# Side-chain swaps in a minibinder against a bacterial Gcp-like protein

The target was a bacterial Gcp-like domain-containing protein.

Target sequence: MHLFLDSTNNTQVIIRLGDKEFVNHVDSPRNQDVFGFLLSCLAQENLKQEDITEVEVNPGPGSFTGTRIGVTIANALGFALGIPVNGQKNPVEPIYSSPPSISSQKKV

Starting minibinder: QEKKSEKFKEAIRLLKNMIKYLKQKEEKDKKARKFLKKNKSSLEKKIDKIKDAIENGDEEEAKELFKDLAGGKSILDLLEAVSELASQ

All structures and effects on binding described here were computed, and none was tested by experiment.

## Design 1

The binder received two swaps in its first helix: leucine 14 to asparagine and methionine 18 to isoleucine. Leu14 had rested against target Gln49 and Leu77, and Met18 against target Ala76 and Ala80. The pair was predicted to be very harmful, and the variant could not be placed reliably on the target. A polar amide and a shorter, branched side chain probably suited this largely nonpolar patch poorly, though their effects could not be separated.

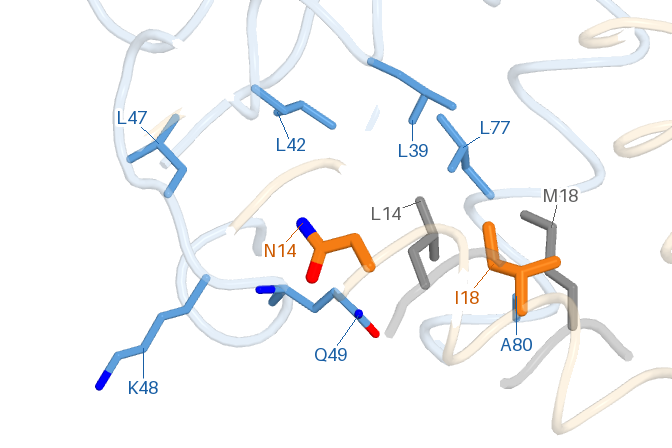
Leucine 14 to asparagine and methionine 18 to isoleucine are overlaid on the earlier pose near target Gln49, Leu77 and Ala80, with old side chains gray, new ones orange and target residues blue. Here and below, any dashes link polar atoms that lie close in one sampled model; some don't hold up in repeat predictions, and the text doesn't count them.

## Design 2

Leucine 14 to threonine was paired with leucine 76 to histidine. Binder Leu14 had touched target Gln49 and Leu77, while Leu76, in the fourth helix, had met target Asn31. The modelled interaction got far weaker than the starting design's, with no dependable binding arrangement. Lost hydrophobic packing at either site could have been responsible.

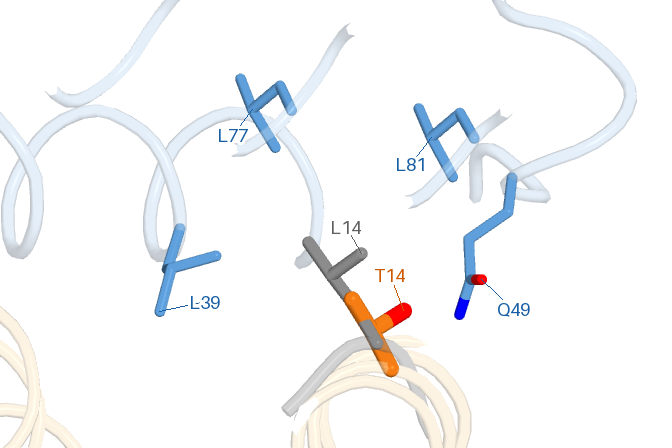
Leucine 14 to threonine is overlaid on the earlier pose near target Gln49 and Leu77.

## Design 3

Glutamate 80 to glutamine changed a fourth-helix residue that had lain against target Thr72. This variant was predicted to bind much more weakly than the starting design, and its placement was uncertain. Glutamine is nearly the same size as glutamate, which suggested that the negative charge mattered.

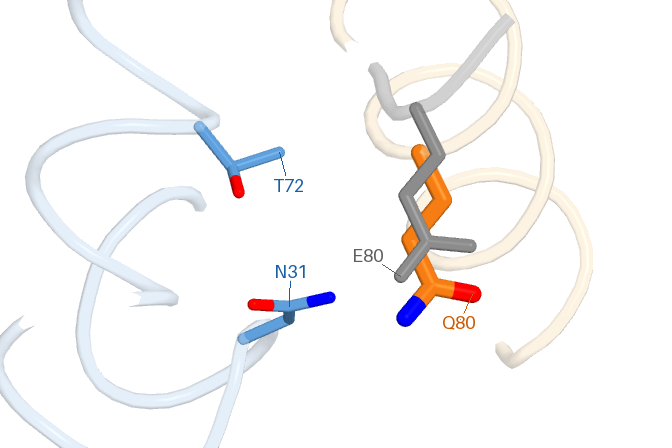
Glutamate 80 to glutamine appears with target Asn31 and Thr72.

## Design 4

Asparagine 17 to arginine altered a first-helix position that had made no consistent contact with the target. The swap was predicted to be helpful, and this design became the current lead. Arg17 lay against target Ala80 and formed hydrogen bonds to that residue's backbone and to target Gln49. Its long side chain, tipped with hydrogen-bond donors, apparently crossed a gap that asparagine could not.

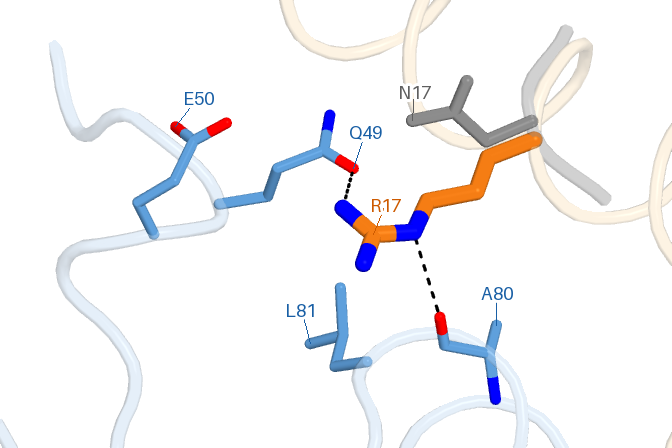
Asparagine 17 to arginine appears with target Gln49, Glu50, Ala80 and Leu81.

## Design 5

Glutamine 24 to methionine came farther along the first helix, where the old residue had no regular target partner. The modelled interaction got weaker than the current lead's. Met24 found no partner either, although binder Leu79 gained a contact with target Ala76. These contacts did not explain the decline.

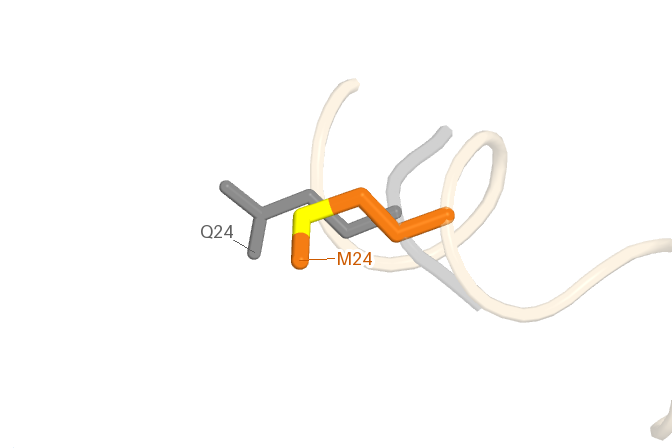
Glutamine 24 to methionine appears with no target residue near enough to draw.

## Design 6

Lysine 7 to glutamine replaced a first-helix side chain that had leaned on target Ala43. It was predicted to be highly damaging to the current lead, and no trustworthy complex emerged. Lysine's long hydrocarbon stem, its positive charge, or both may have been needed.

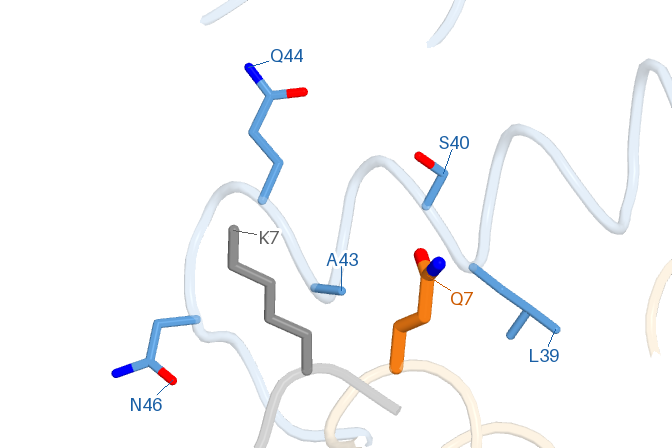
Lysine 7 to glutamine appears with target Ala43, Gln44 and Asn46.

## Design 7

Here lysine 7 to glutamine accompanied leucine 76 to glutamine. The old residues had touched target Ala43 and Asn31, respectively. Predicted binding was far weaker than the current lead's, with no clear position for the binder. Because the swap at position 7 had been damaging alone, this revealed little about binder Leu76.

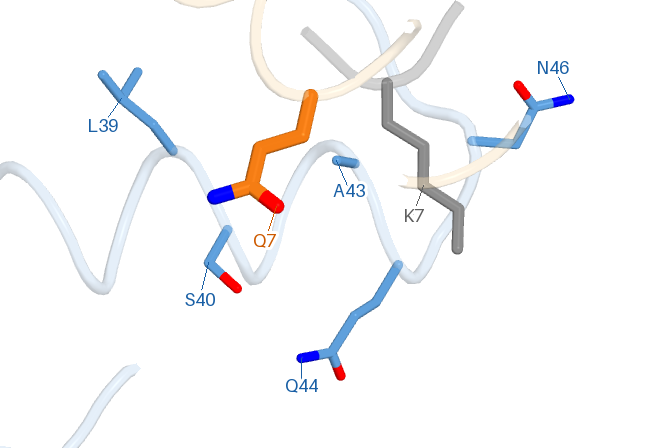
Lysine 7 to glutamine is shown among target Leu39, Ser40, Ala43, Gln44 and Asn46.

## Design 8

Lysine 3 to proline, in the binder's opening loop, came with arginine 13 to glutamate in its first helix. Lys3 had grazed target Asn46, while Arg13 had contacted target Gln49 and formed a salt bridge with target Glu50. Together the swaps were predicted to be advantageous, and both joined Arg17 in the current lead.

Pro3 settled against target Ala43 and Gln44, Glu13 only brushed target Gln49, and binder Leu79 picked up target Ala76. Packing by proline's rigid ring may have outweighed the lost salt bridge, but neither swap was tried alone.

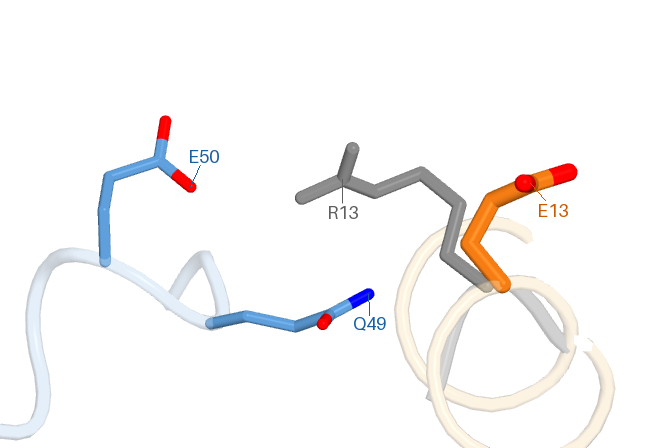
Arginine 13 to glutamate appears with target Gln49 and Glu50.

## Design 9

Lysine 7 to glutamine was combined with glutamate 13 to lysine. In the current lead, Lys7 reached both target Ala43 and Asn46, and Glu13 skimmed target Gln49. The modelled interaction became much weaker. Gln7 kept only the Ala43 contact, while Lys13 retained the faint touch on Gln49, pointing tentatively to position 7 as the cause.

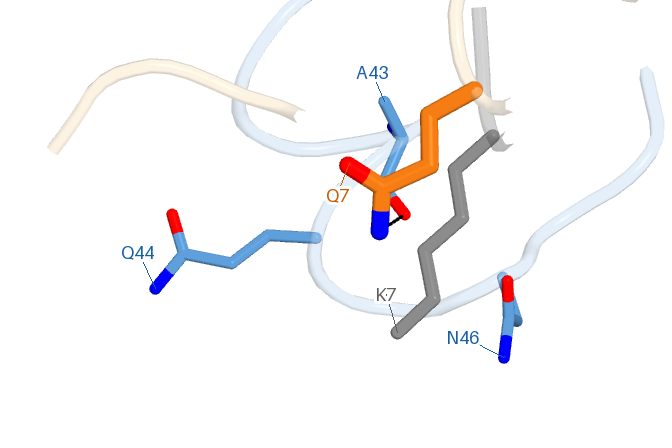
Lysine 7 to glutamine is drawn beside target Ala43, Gln44 and Asn46.

## Design 10

Lysine 7 to glutamine was next made alone in the current lead, where Lys7 met target Ala43 and Asn46. The swap was predicted to be very harmful. Gln7 held Ala43 but lost Asn46, and binder Leu79 parted from target Ala76. Shorter reach was a plausible cause, but probably not the only one, since the swap had also hurt before lysine contacted Asn46.

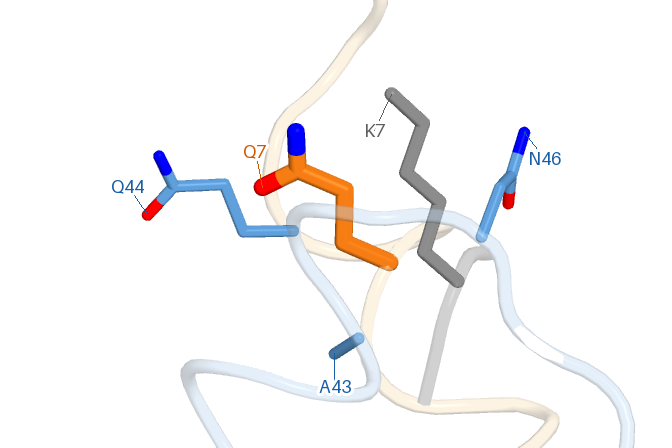
Target Ala43, Gln44 and Asn46 are shown with the swap of lysine 7 to glutamine.

## Design 11

Glycine 71 to phenylalanine, in the third helix, accompanied serine 83 to proline in the fourth. Gly71 had lightly touched target Gln32, and Ser83 had grazed target Thr72, Asn75 and Ala76. The design was predicted to bind far more weakly than the current lead and had no convincing placement. Proline, lacking a backbone amide hydrogen, may have disrupted its helix, or phenylalanine may have been too bulky for a glycine site.

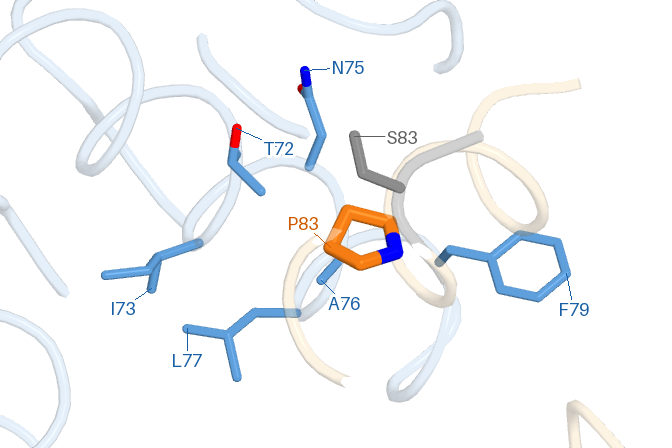
Serine 83 to proline is overlaid on the earlier pose near target Thr72, Asn75 and Ala76.

## Design 12

Lysine 7 to glutamine was joined by leucine 85 to valine. Lys7 had contacted target Ala43 and Asn46, and Leu85, in the fourth helix, had pressed against target Phe79. The combination was predicted to be severely damaging to the current lead, leaving the binding geometry unresolved. Gln7 could have accounted for this, so valine's effect remained unknown.

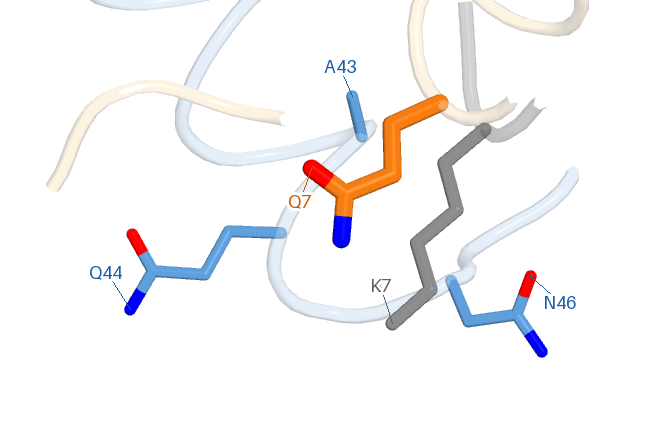
Lysine 7 to glutamine is shown near target Ala43, Gln44 and Asn46.

## Design 13

The fourth helix received glutamate 80 to aspartate and leucine 85 to lysine. In the current lead, Glu80 touched target Thr72 and formed a salt bridge with target Arg68, while Leu85 met target Phe79. The modelled interaction got far weaker, and no reliable arrangement was found. Aspartate may have been too short for the bridge, or charged lysine a poor substitute for leucine against the aromatic ring.

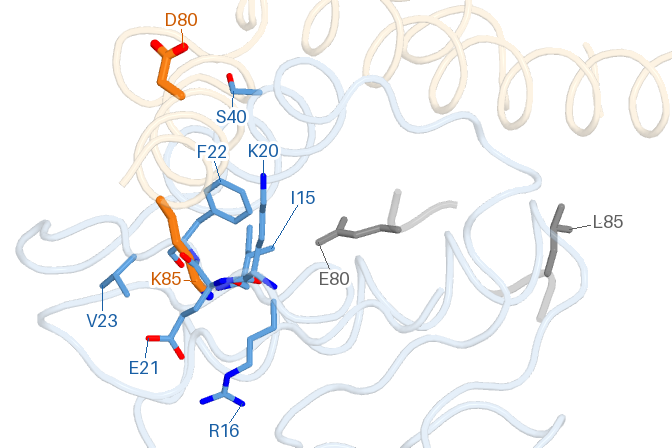
Glutamate 80 to aspartate and leucine 85 to lysine are overlaid on the earlier pose, with target residues including Arg16, Lys20, Glu21 and Phe22.

## Design 14

Methionine 18 to valine changed a first-helix residue nestled among target Ala76, Leu77 and Ala80. Much weaker binding than the current lead's was predicted, without a credible complex. Valine, like the isoleucine tried earlier, branches close to the backbone and probably lacked methionine's flexible reach into this patch.

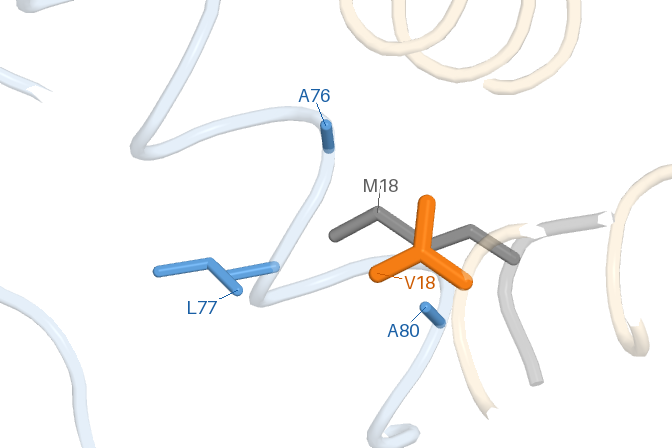
Methionine 18 to valine appears with target Ala76, Leu77 and Ala80.

## Design 15

Alanine 70 to isoleucine enlarged a third-helix residue that had made glancing contact with target Asn31, Phe35, Gly36 and Leu39. The swap was predicted to be very harmful to the current lead. Yet Ile70 sat against target Phe35 and Leu39, and binder Lys7 gained a hydrogen bond to target Asn46. The contacts did not account for the result, though crowding was one possibility.

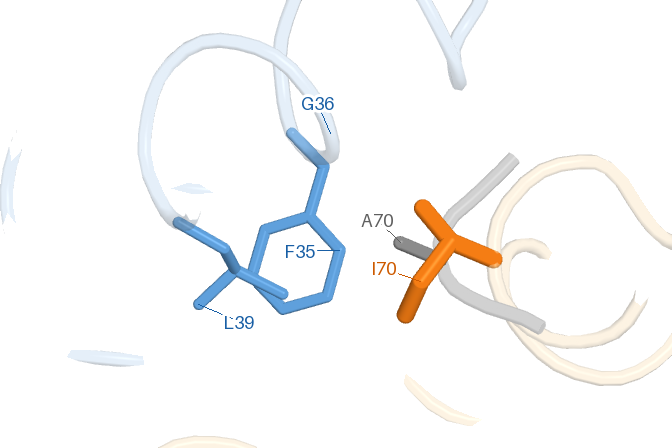
Alanine 70 to isoleucine appears with target Phe35, Gly36 and Leu39.

## Design 16

Leucine 85 to alanine shortened a binder side chain that had rested on target Phe79. Relative to the current lead, the modelled interaction weakened sharply, and the binder's position became uncertain. Alanine favors helices, so lost hydrophobic contact with the ring seemed likelier than a broken helix.

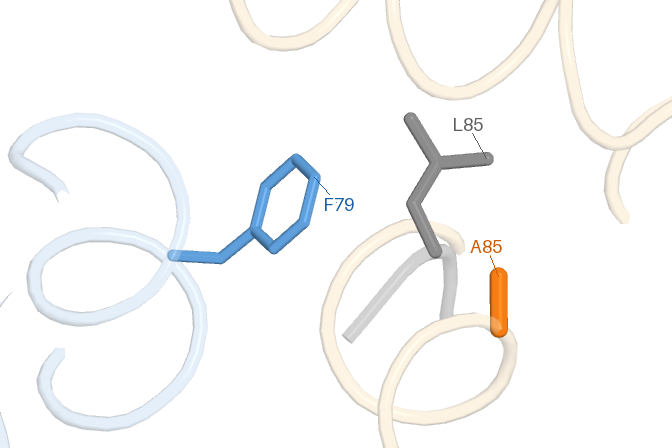
Leucine 85 to alanine appears with target Phe79.

## Design 17

Alanine 86 to glutamine changed the neighboring fourth-helix residue, which had also touched target Phe79. This design was predicted to bind much more weakly than the current lead. Gln86 kept that contact and added target Pro91, while binder Lys7 and Tyr21 gained hydrogen bonds to target Asn46 and the target Ala80 backbone, respectively. These gains left the outcome unexplained, although placing a polar amide against nonpolar rings may have been costly.

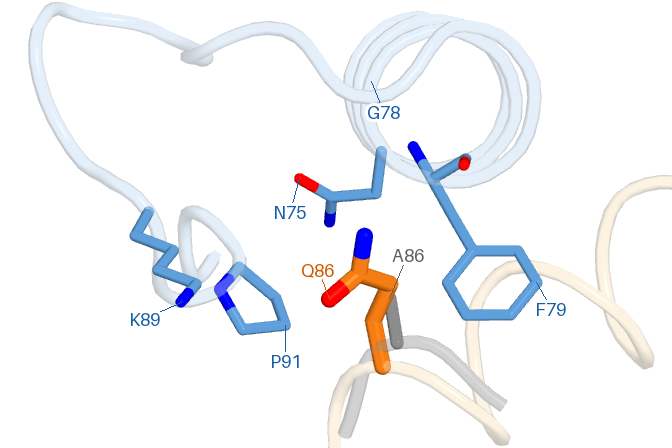
Alanine 86 to glutamine appears with target Asn75, Phe79 and Pro91.

## The resulting binder

Design 8 was the best overall, carrying lysine 3 to proline, arginine 13 to glutamate and asparagine 17 to arginine. It was predicted to bind far more tightly than the starting design, with moderate confidence in its modelled interface.

Final sequence: QEPKSEKFKEAIELLKRMIKYLKQKEEKDKKARKFLKKNKSSLEKKIDKIKDAIENGDEEEAKELFKDLAGGKSILDLLEAVSELASQ

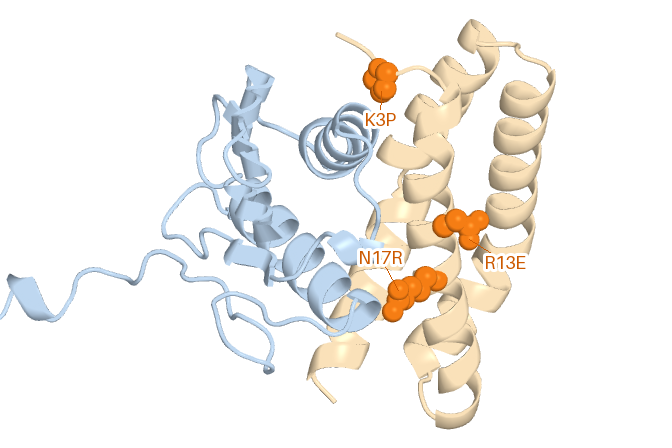
The final complex shows the target in pale blue and the binder in pale orange, with side chains that differ from the start as orange spheres.

## What the predictions favored

The predictions favored hydrophobic side chains from the binder's first and fourth helices against the target's nonpolar helical surface. The clearest cases were long, flexible Met18 against target Ala76, Leu77 and Ala80, and Leu85 against target Phe79. Binder Leu14 and Leu76 were changed only in pairs, so their importance was less certain. Binder Leu15, Ile75 and Leu79 covered target Phe35 but were never varied.

Around this core, the models preferred long, charged binder residues: Lys7 along target Ala43 and Asn46, Arg17 hydrogen-bonding to target Gln49 and the Ala80 backbone, and Glu80 paired with target Arg68. Binder Pro3 and Glu13 were favored as a pair.

The predictions argued against glutamine at binder positions 7 and 80, methionine at 24, shorter side chains at 18 and 85, and Phe71 combined with Pro83. They also favored keeping small alanines at 70 and 86, where the larger residues tried added contacts yet greatly weakened predicted binding.